# Side-chain changes in a minibinder against Endonuclease V

A tryptophan borne on a helix marks the site considered here on Endonuclease V from the TACK group of archaea. Around it lie a loop presenting isoleucine and phenylalanine, and further helices on which leucines and valines mingle with lysines and arginines.

Target sequence: MGDRALRSLRAPEWFSIEKARRAQSLLAKRVITKDMLPEDIKYVGGADIAYAGDKALAAAVVMDFDTMELVDHAIYKCRVIFPYVPTLLSFREAWPVSQAILSLKVKPDVVLIDGQGLAHPYRLGLASHVGVVLDIPTIGVAKKKLCGIIGKYKDHWAPIMDRGEVIGAALITRKGANPIFVSIGHKVSLERAIEIVLKSCRGHKLPEPIRAAHNMATRAARRGIWHQSS

The starting minibinder, of 83 residues: MEELVRNIDVDKAVLVLQLTPEAFEDNPELKEIVDEALEAYKKGDKEKFKEALRRLFKKIKDPKALKKFVNFMRVLNDSPEDT

Structure prediction before any mutation:
């Protein structure tokens, strides 16, 4: 057994916080904040991840944008190897989430990803990480604010400010509910991201693509506890 | 893809290998090639690293996984350093 440092939260030998931060910085510079979506969106995707023991189960879905009917879905399973480090969580989740998205047979015009985009201390949350690496439009949708200060609400949303810049929006999607937090992932403007998220809601706080992806990931995680030694 | 590998900044390419361990965990053949690349990098042997990388790309049979790795490496390689 030996050294307590080896049993604590020490990162594996292959891991380096400095290297992860360097990659994070390089990826962040490649985020595009300009709206590159077609005027009319046909398909909107959703992605989320759940855990069962040392396994991660990522789900990706495609919804018809007008009806929010499910058109396609995919699930990807992998072992969790990357250590938990605050503000580097995207390095743990980007691989399985990306593989789930790439496994879709119907291509969404934009993917809503459970997590932050630019609304992150290092301007690279999961949605931006996945968007840049896959070169696809993405929007971050989170239940909790990670950083920044919520400004004044104008109608149903308020900017999230950090170090003199707008990094996202606090968005009220259901009267009387706490806001959700929307940020650019990649290749979408903040204004367009807000519009898409609002149009993807059907009476619940979270937009339907996120809800569908979450339900599939958690259902798969519960069933993924089934026997590996059977 | 050969153009990417020929012109690649090995310091940036190694980050992709080190930061996506889940991609190789369950494939001993790929993991062995990755270990060879990392050892070559550690010794400063850039050409041996690039050769291992070429072999890795040829051995990745899932075209979606290959595309993701190539894109990740390309994005990092094309991103400017601060200062």
């Amino acid at each position: 057994m030996g050294d307590r440092a080896l049993r604590s939260l020490r990162a594996p030998e292959w891991f380096s916080i400095e290297k992860a931060r360097r990659a994070q910085s390089l990826l962040a510079k490649r985020v595009i904040t300009k709206d590159m979506l077609p005027e009319d969106i046909k398909y909107v995707g959703g992605a989320d991840i759940a855990y069962a023991g040392d396994k991660a189960l990522a789900a990706a879905v495609v919804m018809d944008f007008d009806t929010m009917e499910l058109v396609d879905h995919a699930i990807y399973k992998c072992r969790v190897i990357f250590p938990y480090v605050p503000t580097l969580l995207s390095f743990r989740e980007a691989w399985p989430v990306s593989q789930a998205i790439l496994s879709l047979k119907v291509k969404p015009d934009v993917v809503l990803i459970d997590g932050q985009g630019l609304a992150h201390p290092y301007r690279l949350g999961l949605a931006s990480h996945v968007g840049v690496v896959l070169d696809i439009p993405t929007i971050g949708v989170a239940k909790k604010k990670l950083c920044g200060i919520i400004g004044k609400y104008k109608d149903h949303w308020a900017p999230i400010m950090d170090r003199g810049e707008v990094i996202g929006a606090a968005l009220i999607t259901r009267k009387g509910a706490n806001p959700i937090f929307v940020s650019i992932g990649h290749k979408v403007s903040l204004e367009r991201a807000i519009e898409i998220v609002l149009k993807s809601c059907r009476g619940h706080k979270l937009p339907e693509p996120i809800r569908a992806a979450h339900n599939m990931a958690t259902r798969a995680a519960r069933r993924g506890i089934w026997h590996q030694s059977s | 893809m050969e153009e990417l590998v020929r012109n690649i900044d090995v310091d940036k390419a190694v980050l992709v290998l080190q930061l996506t361990p889940e991609a190789f965990e369950d494939n001993p053949e790929l993991k062995e090639i990755v270990d060879e690349a990392l050892e070559a990098y550690k010794k400063g042997d850039k050409e041996k690293f690039k050769e291992a990388l070429r072999r890795l790309f040829k051995k990745i049979k899932d075209p979606k996984a290959l595309k993701k790795f190539v894109n990740f490496m390309r994005v990092l390689n094309d991103s400017p350093e601060d200062t």

All structures and effects on binding were predicted by computation, and none was measured. Each variant was made from the incumbent, the best design up to that point, and compared with it. Every change was to the binder, which initially met the target through helices 2 and 5 and the loop following each.

## Phe72Ile and Asp82Glu

With Phe72Ile and Asp82Glu, the binder ranked far below the starting design in predicted binding. Phe72, in helix 5, had rested against target Leu27 and Val133, while Asp82, in the terminal loop, formed a salt bridge with target Lys29. The variant could not be placed reliably on the target. Losing the ring may have left a hydrophobic gap, but the two effects were not separated.

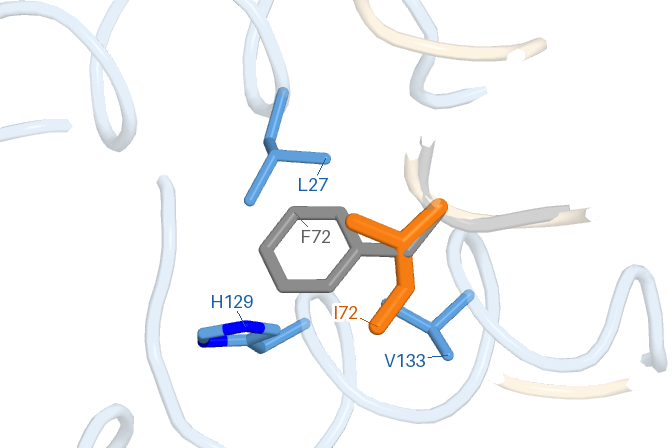
Phe72Ile, with the old side chain in gray, the new in orange, and target Leu27, His129 and Val133 in blue. Each close-up shows one of several predicted models, with close polar atoms joined by dashes; a bond that most other predictions lack is treated as absent in the text.

## Leu19Ile

Leu19Ile was expected to lower affinity for the target. From helix 2, leucine had reached target Ala20, Phe82 and Phe91; isoleucine no longer reached Phe82. The neighboring binder Glu22 also lost its hydrogen bond to the backbone of target Ile81. Since the two side chains are isomers, shape was the probable cause, with isoleucine branching closer to the backbone.

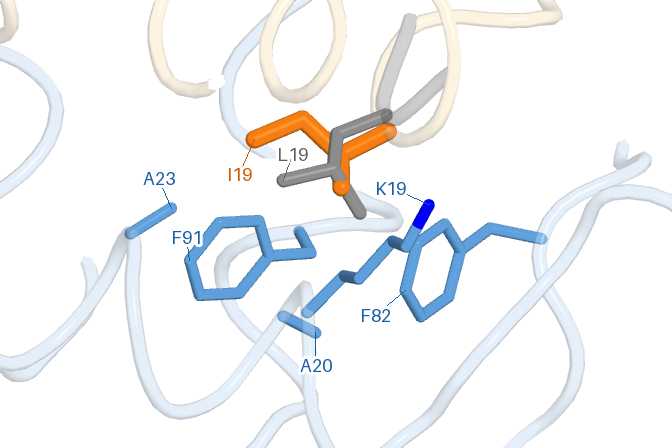
Leu19Ile with target Ala20, Phe82 and Phe91.

## Asp11Tyr

Upon the change Asp11Tyr, the complex was predicted to form far less readily. Asp11, in helix 2, had only grazed target Arg22, and no dependable binding arrangement emerged for the variant. So slight a contact did not explain the loss, although an acid may help near this basic surface.

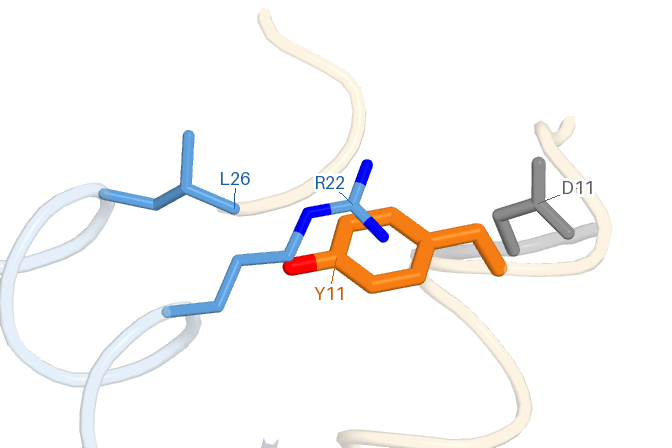
Asp11Tyr superimposed on the incumbent's pose, beside target Arg22 and Leu26.

## Asp26Phe and Ser79Thr

Together, Asp26Phe and Ser79Thr were computed to be favorable for binding. Binder Asp26, a loop residue, had scarcely reached target Arg79, whereas phenylalanine lay against both that arginine and target Ile81. In the terminal loop, Thr79 gave up serine's hydrogen bond to the backbone of target Leu26, made one to target Arg30 and added contact with target Lys29. Greater burial of nonpolar surface plausibly helped, though neither change was tested alone. Both were carried forward.

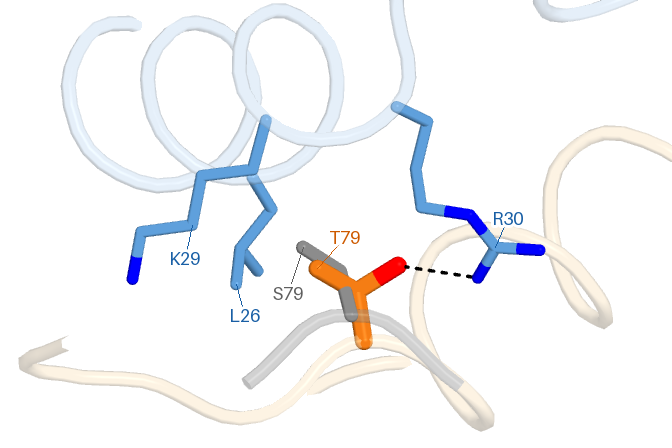
Ser79Thr with target Leu26, Lys29 and Arg30.

## Thr79Trp

With Thr79Trp present, the binder's hold was predicted to loosen greatly. Threonine had fitted against target Leu26, Lys29 and Arg30, hydrogen bonding to the last, and the variant had no trustworthy placement. The indole was probably too large for a position that accepted serine and threonine.

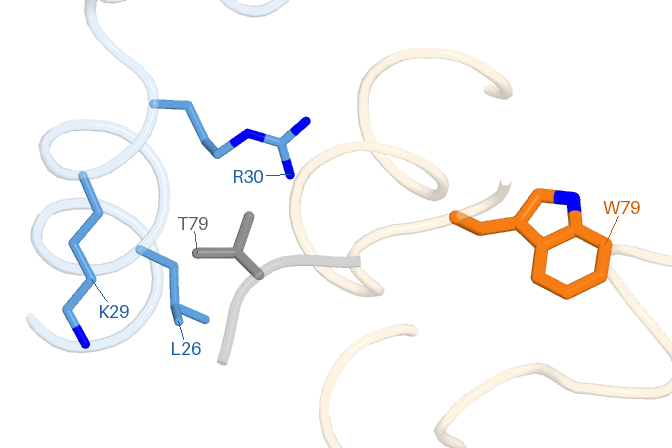
Thr79Trp superimposed on the incumbent's pose, with target Leu26, Lys29 and Arg30.

## Phe69Ile

Under Phe69Ile, the modelled interface became much stronger. Phe69, in helix 5, had touched target Trp95 in the starting design but made no consistent contact in the incumbent. Isoleucine restored that packing, and binder Glu22, Lys67 and Asn71 gained contacts with target Trp95, Leu102 and Val133, respectively. The smaller side chain may have let the whole helix settle more closely. This variant became the incumbent.

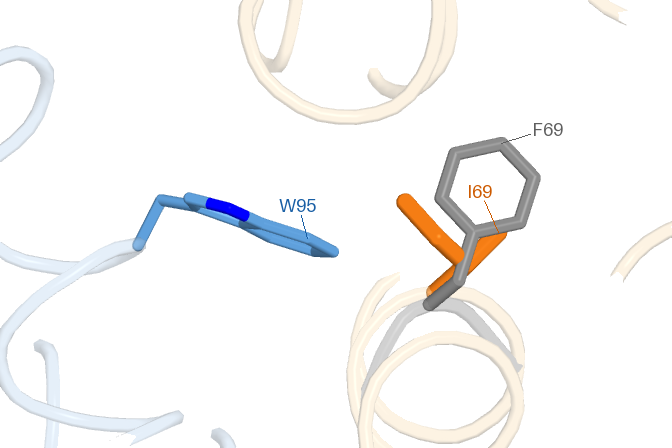
Phe69Ile beside target Trp95.

## Lys67Val and Val75Tyr

With Lys67Val and Val75Tyr, both in helix 5, the binder was predicted to rank far below the incumbent. Val67 lost the contact that the longer lysine had made with target Leu102. Tyr75 stayed against target Arg30 and Val132 but, unlike valine, missed Leu27. Too little reach at one position, too much bulk at the other, or both could have been responsible.

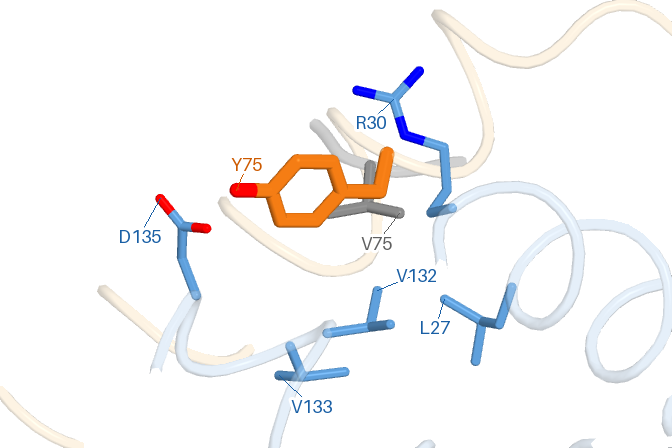
Val75Tyr with target Leu27, Arg30, Val132 and their neighbors.

## Pro21Trp and Asn71Val

Pro21Trp and Asn71Val were expected to lower affinity sharply. Pro21, in the loop after helix 2, had nestled against target Trp14 and Ile81. Asn71, in helix 5, had touched target Val133 and hydrogen bonded to its backbone. The variant's position on the target was uncertain. A valine side chain cannot make that bond, and tryptophan replaces proline's rigidity with bulk, so either change may have been costly.

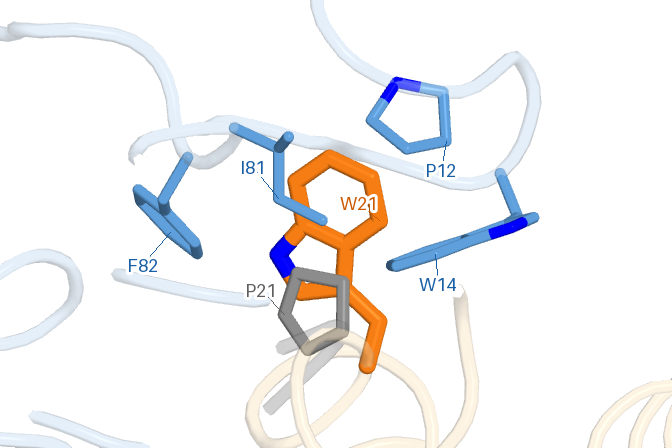
Pro21Trp with target Pro12, Trp14, Ile81 and Phe82.

## Phe24Tyr

After Phe24Tyr, the complex was predicted to form about as readily, and the incumbent was retained. Neither ring at this loop position engaged the target consistently. Shifts elsewhere may have cancelled: binder Glu22 lost its hydrogen bonds to the target backbone, while binder Asp62 and Lys68 gained bonds to target Gln99 and the backbone of Trp95, respectively.

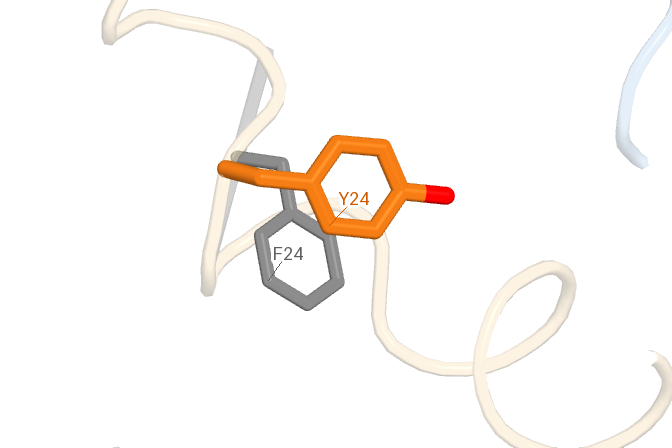
Phe24Tyr, with no target residue near enough to be drawn.

## Glu22Asp and Glu81Arg

The loop changes Glu22Asp and Glu81Arg were computed to be unfavorable for binding. Binder Asp22 still touched target Ile81 and Trp95 but lacked glutamate's hydrogen bonds to the backbone of target Ile81 and Phe82, presumably because it is one methylene shorter. Reversing the charge at binder position 81 removed a salt bridge with target Arg22, along with contact with target Leu26. Either loss could have accounted for the decline.

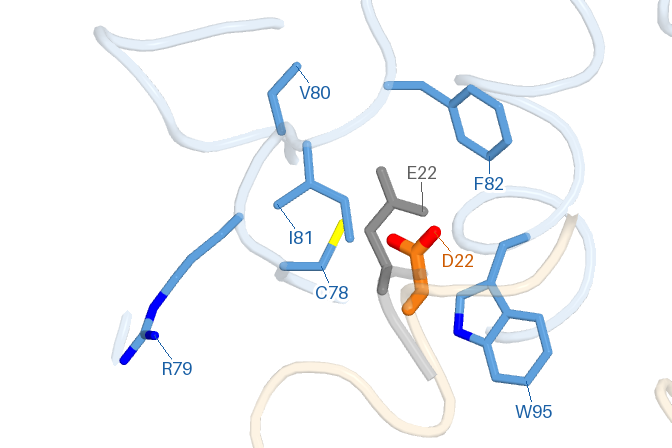
Glu22Asp with target Cys78 through Phe82 and Trp95.

## Leu15Val and Lys68Arg

With Leu15Val and Lys68Arg present, the binder's predicted hold stayed about the same, and neither was kept. In helix 2, the shorter Val15 retained contact with target Lys19 but not Arg22 or Ala23. In helix 5, Arg68 remained against target Trp95 and Val133 but left Ser98. The lost contacts appeared dispensable, unless one change compensated for the other.

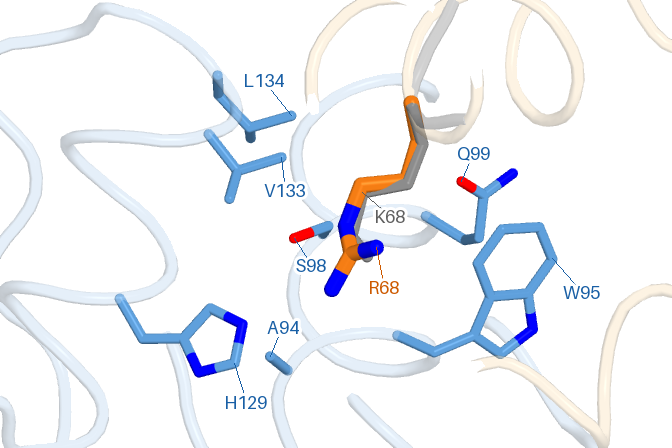
Lys68Arg with target Trp95, Ser98, Val133 and their neighbors.

## Lys12Leu and Asp82Ser

Under Lys12Leu and Asp82Ser, the modelled interface became much weaker. Lys12, in helix 2, had only brushed target Arg22 and Leu26; leucine settled against that arginine, while binder Leu15 lost contact with it. Binder Ser82 barely reached target Lys29, with which aspartate had formed a salt bridge. The missing charge pair was a plausible cause, though not an isolated one.

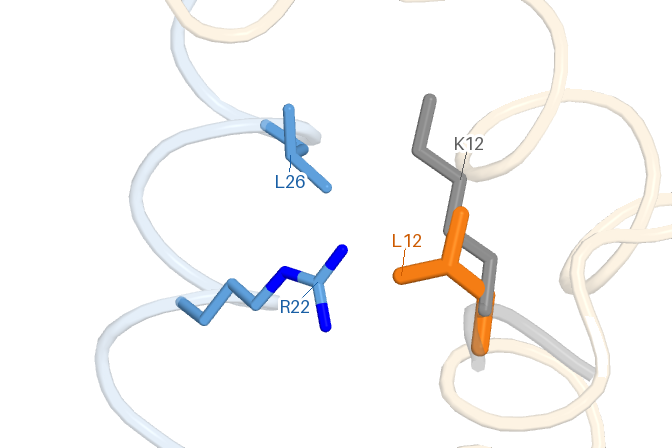
Lys12Leu with target Arg22 and Leu26.

## Glu32Lys and Lys68Tyr

With Glu32Lys and Lys68Tyr, the binder ranked above the incumbent in predicted binding. Binder position 32, in helix 3, made no lasting target contact before or after. Tyr68 kept lysine's contacts with target Trp95, Ser98 and Val133 and added Ala94, while the backbones of binder Lys64 and Ala65 gained hydrogen bonds to target Gln99. A ring may suit this largely nonpolar patch, although a longer-range effect of the charge reversal could not be excluded. Both changes were carried forward.

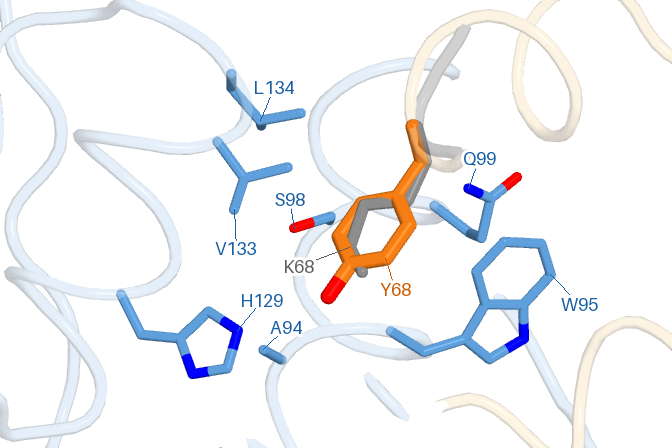
Lys68Tyr with target Ala94, Trp95, Ser98, Gln99 and Val133.

## Asp11Leu and Val75Asp

Asp11Leu and Val75Asp were expected to reduce affinity severely, and no reliable complex was obtained. Binder Asp11 had lain at the fringe of target Arg22, whereas Val75 had sat against target Leu27, Arg30 and Val132. Burying a carboxylate there would probably be costly despite the arginine. However, replacing Asp11 alone had already fared badly with tyrosine, so the loss could not be assigned to Val75Asp.

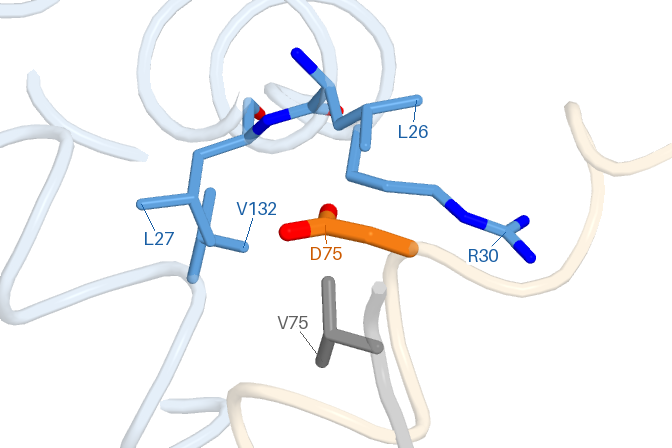
Val75Asp superimposed on the incumbent's pose, with target Leu26, Leu27, Arg30 and Val132.

## Glu25Asp and Pro80Ala

Upon Glu25Asp and Pro80Ala, the complex was predicted to form about as readily, and the incumbent stood. Both loop positions kept their contacts: binder Asp25 touched target Ile81, and binder Ala80 hydrogen bonded to target Lys29. That bond came from the binder's backbone, which probably explains why proline could be spared.

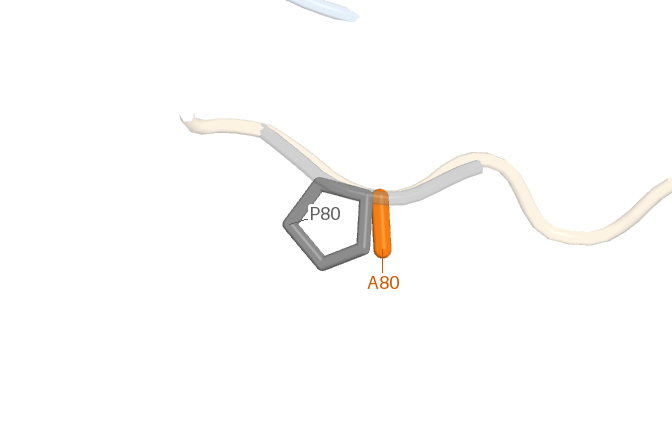
Pro80Ala, with no target residue within drawing distance.

## Tyr68Phe and Thr79Ser

Tyr68Phe and Thr79Ser were together computed to be roughly neutral for binding and were not adopted. Phe68 met the same target residues as tyrosine, suggesting that the hydroxyl mattered little. Binder Ser79 exchanged the hydrogen bond to target Arg30 for one to the backbone of target Leu26, so either small hydroxyl side chain seemed able to find a partner.

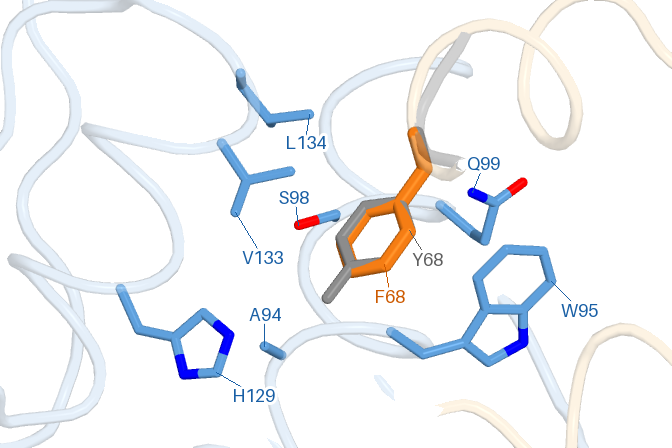
Tyr68Phe with target Ala94, Trp95, Ser98 and Val133.

## Glu25Met and Glu81Asp

With Glu25Met and Glu81Asp present, the binder was expected to hold about as firmly, and the incumbent remained. Binder Met25 lay against target Ile81 as glutamate had, implying little need for charge there. Binder Asp81 lost packing against target Arg22 and Leu26 but preserved the salt bridge to that arginine, and its backbone gained a hydrogen bond to target Lys29.

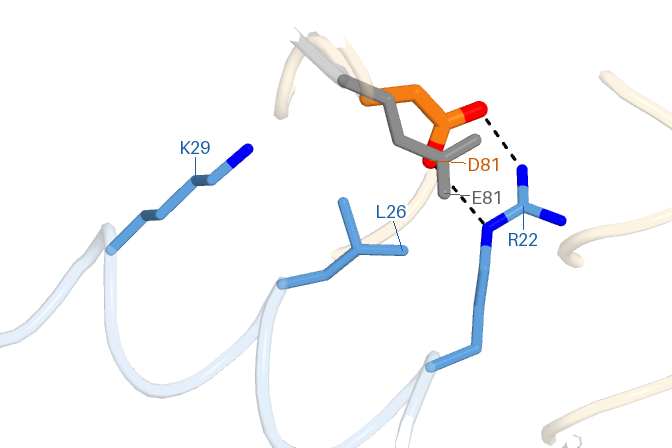
Glu81Asp with target Arg22, Leu26 and Lys29.

## The combined changes and the target's preferences

The best design carried Asp26Phe, Glu32Lys, Lys68Tyr, Phe69Ile and Ser79Thr. It ranked far above the start in predicted binding, and its interface was modelled with confidence.

Final sequence: MEELVRNIDVDKAVLVLQLTPEAFEFNPELKKIVDEALEAYKKGDKEKFKEALRRLFKKIKDPKALKYIVNFMRVLNDTPEDT

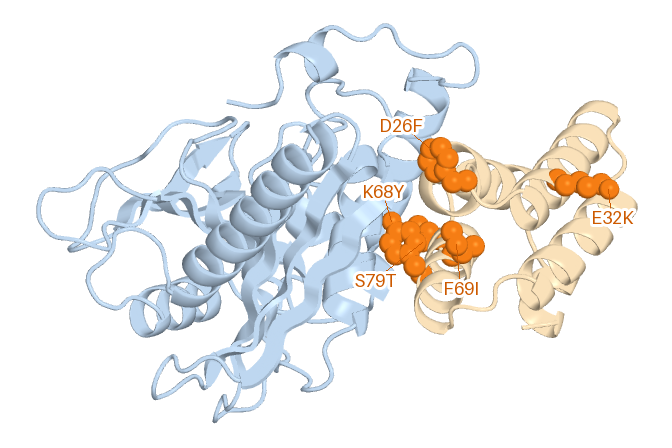
The final complex, with the target in pale blue, the binder in pale orange and side chains differing from the start as orange spheres.

The predictions favored close hydrophobic packing along binder helix 5. Beside target Trp95, they preferred isoleucine to phenylalanine at binder position 69, the only gain traced to a single change, and accepted tyrosine or phenylalanine at 68. Toward target Leu27, Val132 and Val133, the best designs retained binder Phe72 and Val75, with Asn71 bonding to the target backbone. Around target Ile81 and Phe82, the favored binder residues were leucine at 19, proline at 21, phenylalanine at 26 and, at 22, a glutamate long enough to reach the backbone.

Facing target Arg22, Lys29 and Arg30, the predictions favored a small hydroxyl side chain at binder position 79, either acid at 81, and aspartate at 11 and 82. Binder positions 15, 24, 25 and 80 tolerated the changes tried. Although much of the evidence came from paired changes, the predictions argued against β-branching at 19, large aromatic residues at 11, 21, 75 or 79, a carboxylate at 75, and removing the acids that face the target's basic helix.